Cytochrome b5 and a nanobody binder: what each swap does at the interface

Target, cytochrome b5 from Saprospira grandis (possibly one domain of it): MEELPLFSRSQLALRNGQDREEIWVAYQGLIYELNGSRLWRNGQHYGQWAGQDLTAELDQKAPHSAEHLKRFKLVGQLRL
Starting nanobody, numbered straight along the chain like the target: QVQLQESGGGLVQAGGSLRLSCAVSGITSSNYIMYWYRQAPGKQRELVAIIAYLGYEVYADSAKGRFTISRDNTKNTVYLQMDNLKPEDTAVYYCNALYGSSNYWGQGTQVTVSS

Folding the sequences together gives this model.
Amino acid sequence: MEELPLFSRSQLALRNGQDREEIWVAYQGLIYELNGSRLWRNGQHYGQWAGQDLTAELDQKAPHSAEHLKRFKLVGQLRL
Amino acid sequence: QVQLQESGGGLVQAGGSLRLSCAVSGITSSNYIMYWYRQAPGKQRELVAIIAYLGYEVYADSAKGRFTISRDNTKNTVYLQMDNLKPEDTAVYYCNALYGSSNYWGQGTQVTVSS
Repeated sequence: MEELPLFSRSQLALRNGQDREEIWVAYQGLIYELNGSRLWRNGQHYGQWAGQDLTAELDQKAPHSAEHLKRFKLVGQLRL
Repeated sequence: QVQLQESGGGLVQAGGSLRLSCAVSGITSSNYIMYWYRQAPGKQRELVAIIAYLGYEVYADSAKGRFTISRDNTKNTVYLQMDNLKPEDTAVYYCNALYGSSNYWGQGTQVTVSS
């Protein structure tokens, strides 16, 4: 695999499942694709959190949820 | 200028261990993501491990349980500890850092695992 593609926060924001069909979240600069996820869809936050950098939210409120991201496809890097 | 230098490669028997280092110069902060990649002859480069800037670690399936990525911010160095090495781990290992909007690459270090 070559370098992970780099995306801006604006490009990430479009991948919320509504503006575009991709459902992406970022964590510590890594972007995961959650399409097809039942766990994240049922987490009551997917539509509200899709297209966002969730580092602070996961580290503060749901640190076990960050481990679940590892099951999903790593699709890119977030421009900081 | 940002520069990455790998070291620690070499020849080792199967079942052995090596620790690779990636020394970072040109920037002294810890706000970068470090990647280890490897490339065997005739194969595509593949991701081995990631350490993100707050310490989150990700491993390829081939590395899980055998390799450990870590960072020492006082030395501005990232390590890849490789245990239970197998002949299929033979490759040139590269470190790659994302800093700001740019990726930086080292020149690579050869790891050779003999049976």

The structures and binding effects here are all model predictions, not measurements, so experiments could tell a different story.

1. Here's my read on A52Y/Y53W: probably a large loss in predicted affinity. Both residues sit in the binder's CDR2. In the parent sequence, A52 packs against the target's Q28, and Y53 packs against Q28 and L80. With both swaps in, the model no longer settles on a trustworthy placement, so there are no new contacts to read. Tyrosine is much bigger than alanine, so crowding is a fair guess, but the pair can't be split into separate effects. The starting sequence remains the parent.

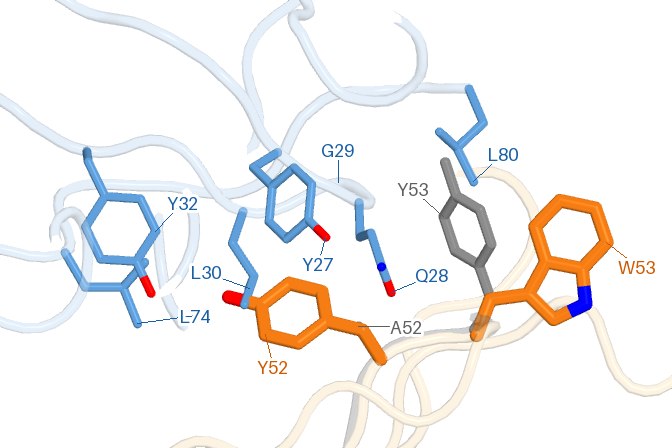
Close-up of A52Y/Y53W laid onto the earlier pose, with old side chains in gray, new ones in orange and target residues, including Q28, L30 and L80, in blue. Only one of the repeated predictions is pictured each time, with dashes for its possible hydrogen bonds; the text counts only contacts that most of the models share.

2. Now, when it comes to Y53R/S101A, predicted binding to the target gets better. Position 53 is in CDR2 and 101 is in CDR3. Y53 packs on the target's Q28 and L80, while R53 makes only light contact with Q28, G29, L78 and L80. Residue 101 grazes the target's L6 and R79 both before and after. Elsewhere, the binder's N103 gains an H-bond to the target's Q77. These contacts don't clearly explain the gain, and neither swap can claim it alone. Both carry forward into the new parent sequence.

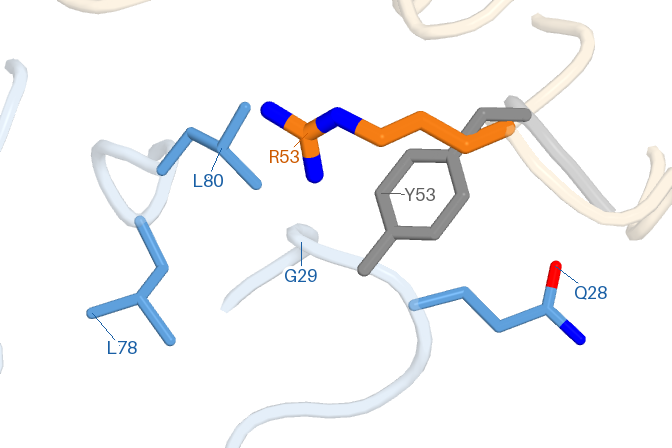
Close-up of Y53R, with the target's Q28, G29, L78 and L80.

3. Should L98F be made, recognition of the target will deteriorate sharply, according to the model. L98 is a CDR3 residue that packs on the target's L6 and Q77. Phenylalanine is also hydrophobic, but the model finds no reliable pose for it. My inference is that the larger ring doesn't suit the space leucine fills. L98 stays in the parent sequence.

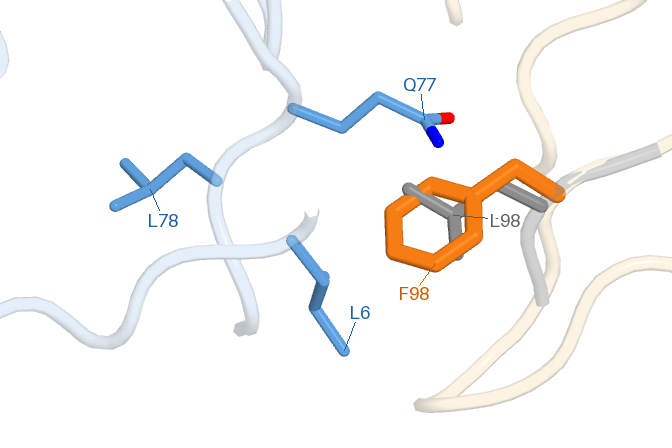
Close-up of L98F, with the target's L6, Q77 and L78.

4. Looking at N96F, the predicted binding verdict is strongly unfavorable. N96, also in CDR3, has only a light touch on the target's E3. After the swap, the complex can't be placed with confidence. A likely reason is that a bulky, greasy ring is a poor match for a spot beside a charged glutamate. The parent sequence keeps N96.

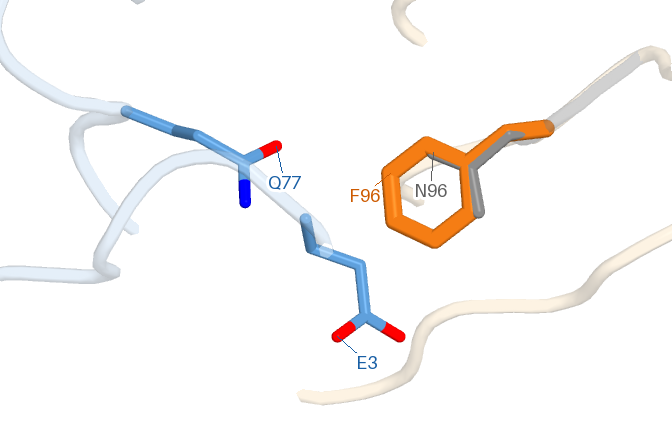
Close-up of N96F laid onto the earlier pose, with the target's E3 and Q77.

5. The G55N variant is built from the parent sequence. Toward the target, it is predicted to be much the weaker binder. G55 sits in CDR2 and just brushes the target's Q28. Asparagine adds a polar side chain where there was none, and the modelled pose stops being dependable. There may simply be little room for that extra bulk, though the contacts can't confirm it. G55 is retained.

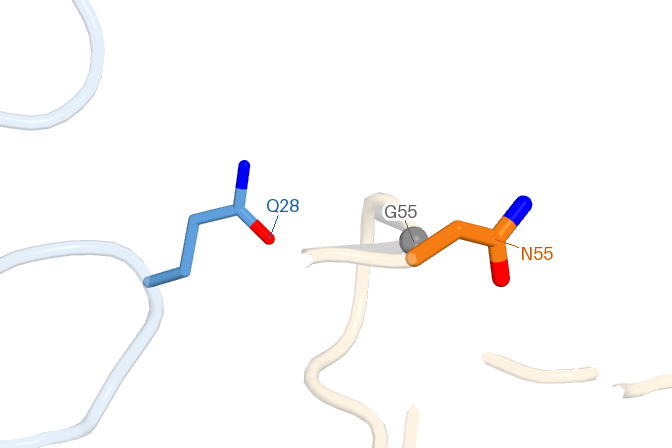
Close-up of G55N, with the target's Q28.

6. Here's my read on L98N: probably a large loss in predicted affinity. This is the CDR3 leucine again, the one packed on the target's L6 and Q77. Asparagine swaps a hydrophobic side chain for a polar one, and the model can't commit to a binding pose. Losing a greasy partner for L6 is the plausible cause. L98 remains in the parent.

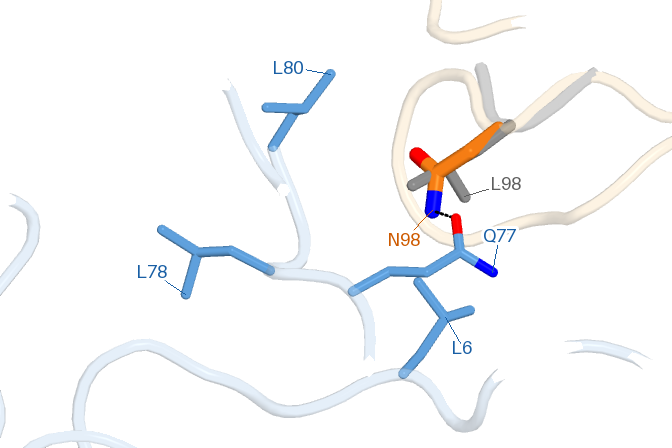
Close-up of L98N, with the target's L6, Q77, L78 and L80.

7. Now, when it comes to L54H/L98T, predicted binding to the target gets much worse. L54, in CDR2, packs on the target's Q28 and also H-bonds to it through its own backbone. L98 holds its usual CDR3 place against L6 and Q77. Neither new residue gets a believable position. Both swaps replace a hydrophobic side chain with a more polar one, which may hurt, but their shares can't be separated. Neither goes forward.

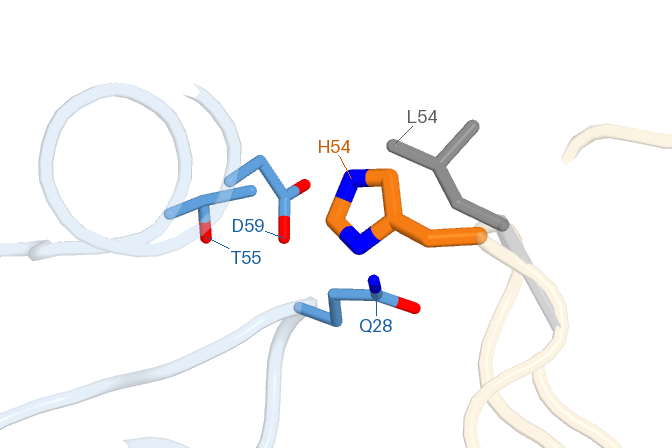
Close-up of L54H laid onto the earlier pose, with the target's Q28, T55 and D59.

8. Should Y56F be made, recognition of the target will improve by a wide margin, the model predicts. Y56 is a CDR2 residue in the middle of a crowd: it packs on the target's Y27, Q28, L30, Y32, A66 and K70, and its side chain H-bonds to Y32 and to the backbone of A66. F56 gives up both of those H-bonds and the packing on Y32, but keeps the other packing, adds E67, and retains its backbone H-bond to Q28. Nearby, A52 now packs on L30, and R53 packs on Q28 and forms a backbone-to-backbone H-bond with it, while Y35 loses its packing on L30 and Q77. The swap only removes a hydroxyl, so I infer that the aromatic ring matters more here than that polar group. F56 joins the parent sequence.

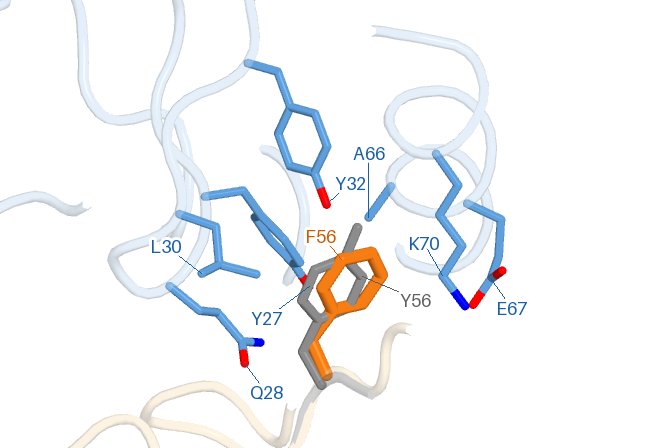
Close-up of Y56F, with the target's Y27, Q28, L30, Y32, A66, E67 and K70.

9. Looking at A52E, the predicted binding verdict is strongly unfavorable. A52 in CDR2 is now packed on the target's Q28 and L30. Glutamate is larger and negatively charged, and no convincing pose comes out of the model. A charge next to hydrophobic L30 is a likely problem, and so is the added size. A52 stays.

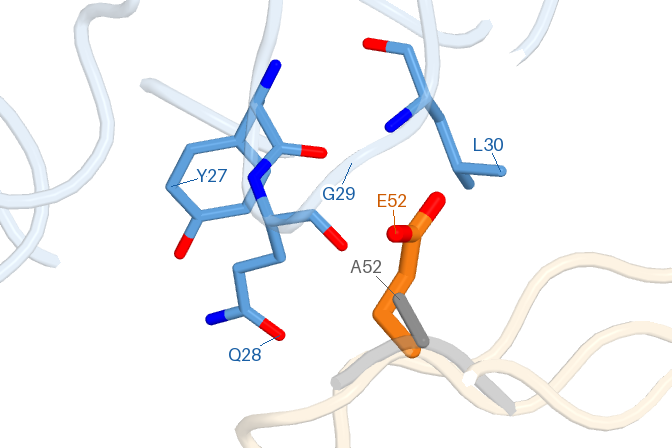
Close-up of A52E laid onto the earlier pose, with the target's Y27, Q28, G29 and L30.

10. The N103G variant is built from the parent sequence. Toward the target, it is predicted to be far the weaker binder. N103, in CDR3, packs on the target's E3 and H-bonds to Q77. Glycine has no side chain to do either job, which probably accounts for at least part of the drop, and the predicted pose becomes unreliable. N103 is kept.

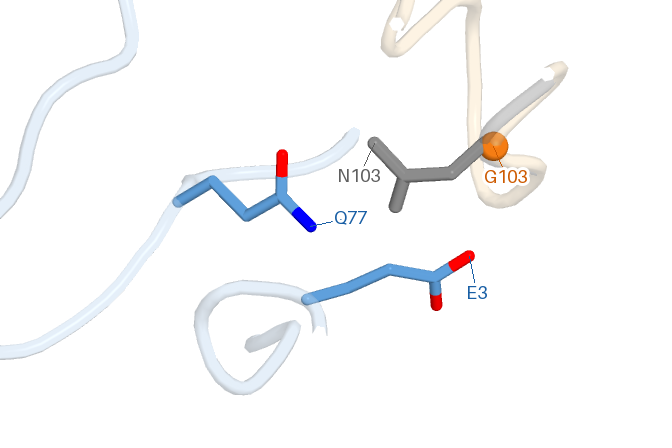
Close-up of N103G laid onto the earlier pose, with the target's E3 and Q77.

11. Here's my read on F56V: probably a large loss in predicted affinity. F56 in CDR2 packs on the target's Y27, Q28, L30, A66, E67 and K70. Valine is still hydrophobic, but it is smaller and has no ring, and the model loses its grip on the pose. It likely can't cover the same set of neighbors. The parent sequence holds on to F56.

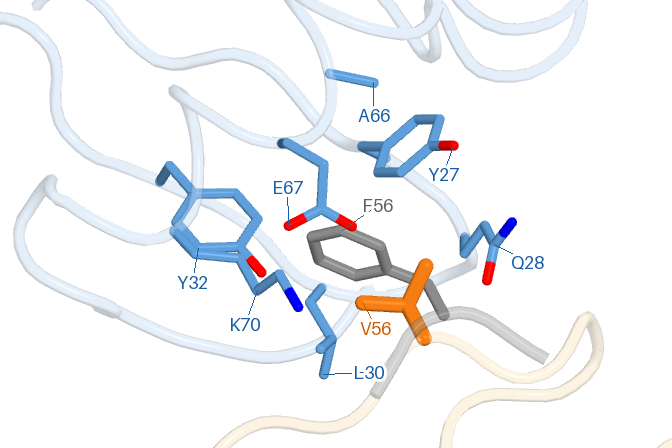
Close-up of F56V, with the target's Y27, Q28, L30, Y32, A66, E67 and K70.

12. Now, when it comes to L98V/A101S, predicted binding to the target gets much worse. Both positions are in CDR3: L98 packs on the target's L6 and Q77, and A101 packs on R79. The model offers no firm placement for either replacement. Valine is shorter than leucine and may reach less well, but this pair alone doesn't show which swap does the damage. The parent sequence is unchanged.

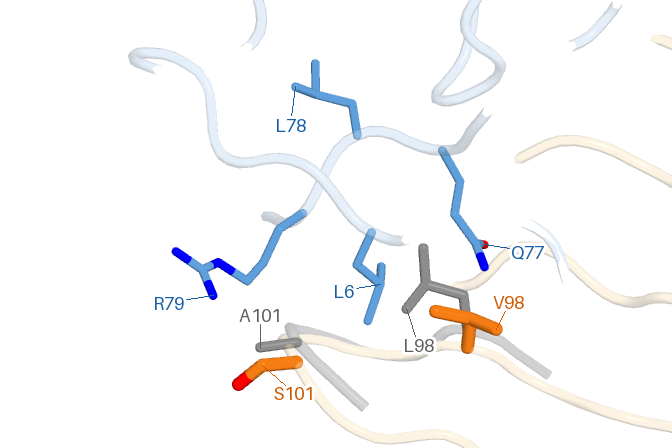
Close-up of L98V/A101S, with the target's L6, Q77, L78 and R79.

13. Should L98V be made, recognition of the target will deteriorate sharply, by the model's estimate. This is one half of the previous pair on its own, and here the pose can be read. V98 still packs on the target's Q77 but no longer on L6, consistent with a shorter side chain. Y35 gains packing on Q77. Against that, F56 loses its packing on L30, G100 its backbone-to-backbone H-bond with L80, and N103 its H-bond to Q77. So L98V is enough for a large predicted loss by itself, while the effect of A101S stays open. L98 remains.

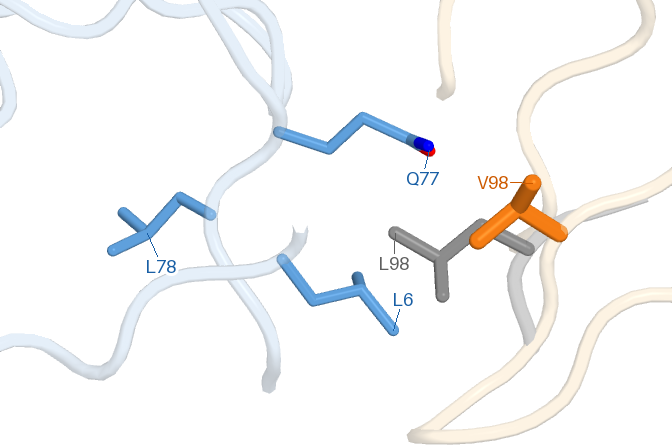
Close-up of L98V, with the target's L6, Q77 and L78.

14. Looking at L54I, the predicted binding verdict is strongly unfavorable. L54 in CDR2 packs on the target's Q28 and H-bonds to it through its backbone. Isoleucine has the same size and greasiness but branches closer to the backbone, and the model can't place it with confidence. That difference in shape may be what hurts, though the contacts don't prove it. L54 stays for now.

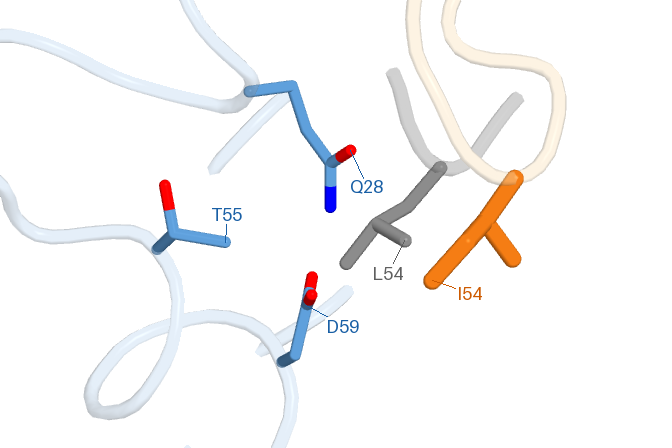
Close-up of L54I, with the target's Q28, T55 and D59.

15. The L54G variant is built from the parent sequence. Toward the target, it is predicted to be the stronger binder. G54 drops the side-chain packing on the target's Q28 but keeps the backbone H-bond to it. Elsewhere, Y35 packs on Q77 and R45 forms a backbone-to-backbone H-bond with M1. The leucine side chain seems to be dispensable here, perhaps because the backbone does the important work. G54 goes into the parent sequence.

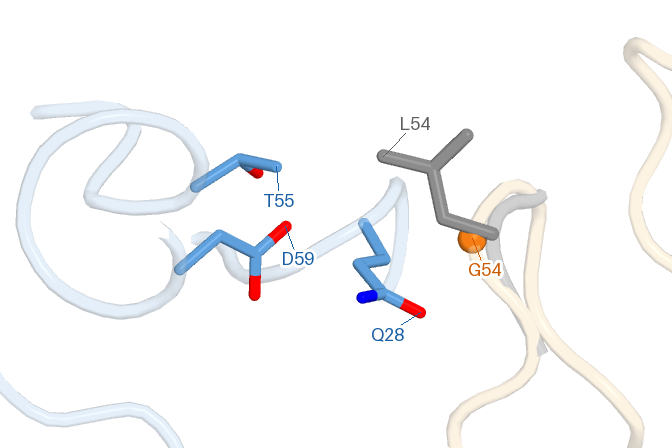
Close-up of L54G, with the target's Q28, T55 and D59.

16. Here's my read on R53F: probably a loss in predicted affinity, though not one of the large ones. R53 in CDR2 packs on the target's Q28 and L80, shares a backbone-to-backbone H-bond with Q28, and uses its side chain to H-bond to the backbone of L78. F53 packs on Q28, G29 and L80, but both H-bonds are gone. F56 also trades its packing on E67 for packing on Y32. Phenylalanine's side chain can't H-bond, which likely costs more than the extra packing returns. R53 stays.

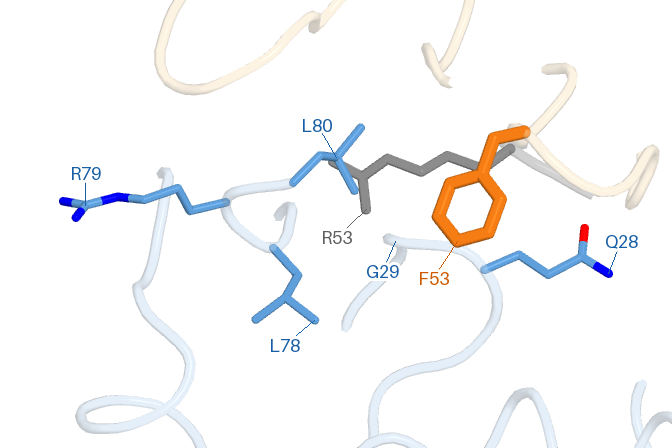
Close-up of R53F, with the target's Q28, G29, L78, R79 and L80.

17. Now, when it comes to N103Y, predicted binding to the target gets much worse. N103 in CDR3 packs on the target's E3 and H-bonds to Q77. Y103 keeps both, and adds packing on Q77 and an H-bond to the backbone of L4, while Y37 picks up packing on M1. The losses are in the neighbors: Y35 leaves L4, G100 loses its backbone-to-backbone H-bond with L80, and A101 no longer packs on R79. The bulkier side chain probably disturbs its surroundings more than its own contacts repay. N103 is kept.

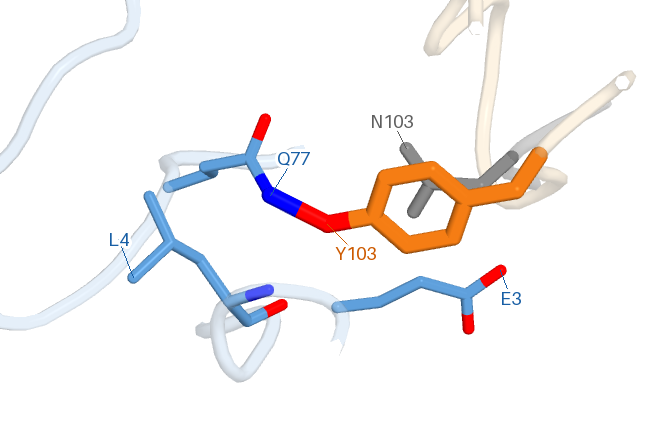
Close-up of N103Y, with the target's E3, L4 and Q77.

The best design overall is therefore the parent sequence as it stood after L54G, carrying Y53R, L54G, Y56F and S101A. It is predicted to bind far better than the starting nanobody.

Final nanobody: QVQLQESGGGLVQAGGSLRLSCAVSGITSSNYIMYWYRQAPGKQRELVAIIARGGFEVYADSAKGRFTISRDNTKNTVYLQMDNLKPEDTAVYYCNALYGASNYWGQGTQVTVSS

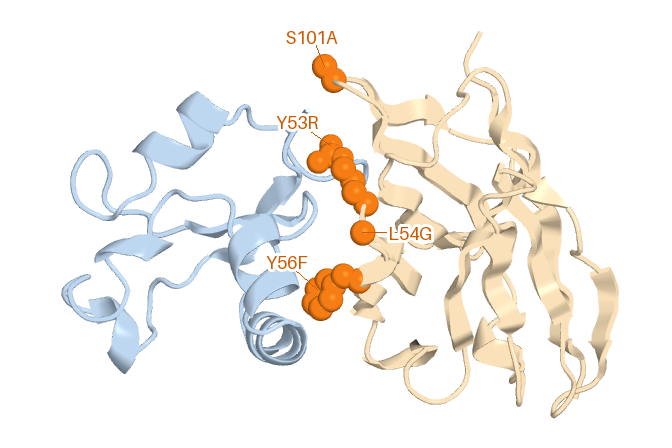
The whole final complex, with the target in pale blue, the binder in pale orange, and the side chains that differ from the start as orange spheres.

So what does this target want from a binder? The predictions favor a flat-sided aromatic at position 56, set among the target's Y27, L30, A66, E67 and K70: phenylalanine beats tyrosine, and valine fails badly. They favor leucine at 98, against L6 and Q77. Valine, phenylalanine and asparagine each bring a large predicted loss there, and threonine fares no better, though it was only tried alongside L54H.

Asparagine looks right-sized for 103, beside E3 and Q77, since both glycine and tyrosine do much worse. At 53, arginine is favored over phenylalanine, probably for its H-bond to the backbone of L78. Its advantage over the original tyrosine is less certain, because it arrived together with S101A. Alanine at 101 carries the same doubt.

Along the stretch of CDR2 facing Q28, small is the safer choice: glycine at 54 and 55, and alanine at 52. Avoid a charge at 52, a branched isoleucine at 54, added bulk at 55, and a large hydrophobic ring at 96 near E3. Y35, R45, G100 and W105 also touch the target in the final model, but no swap tests them, so their importance remains a guess.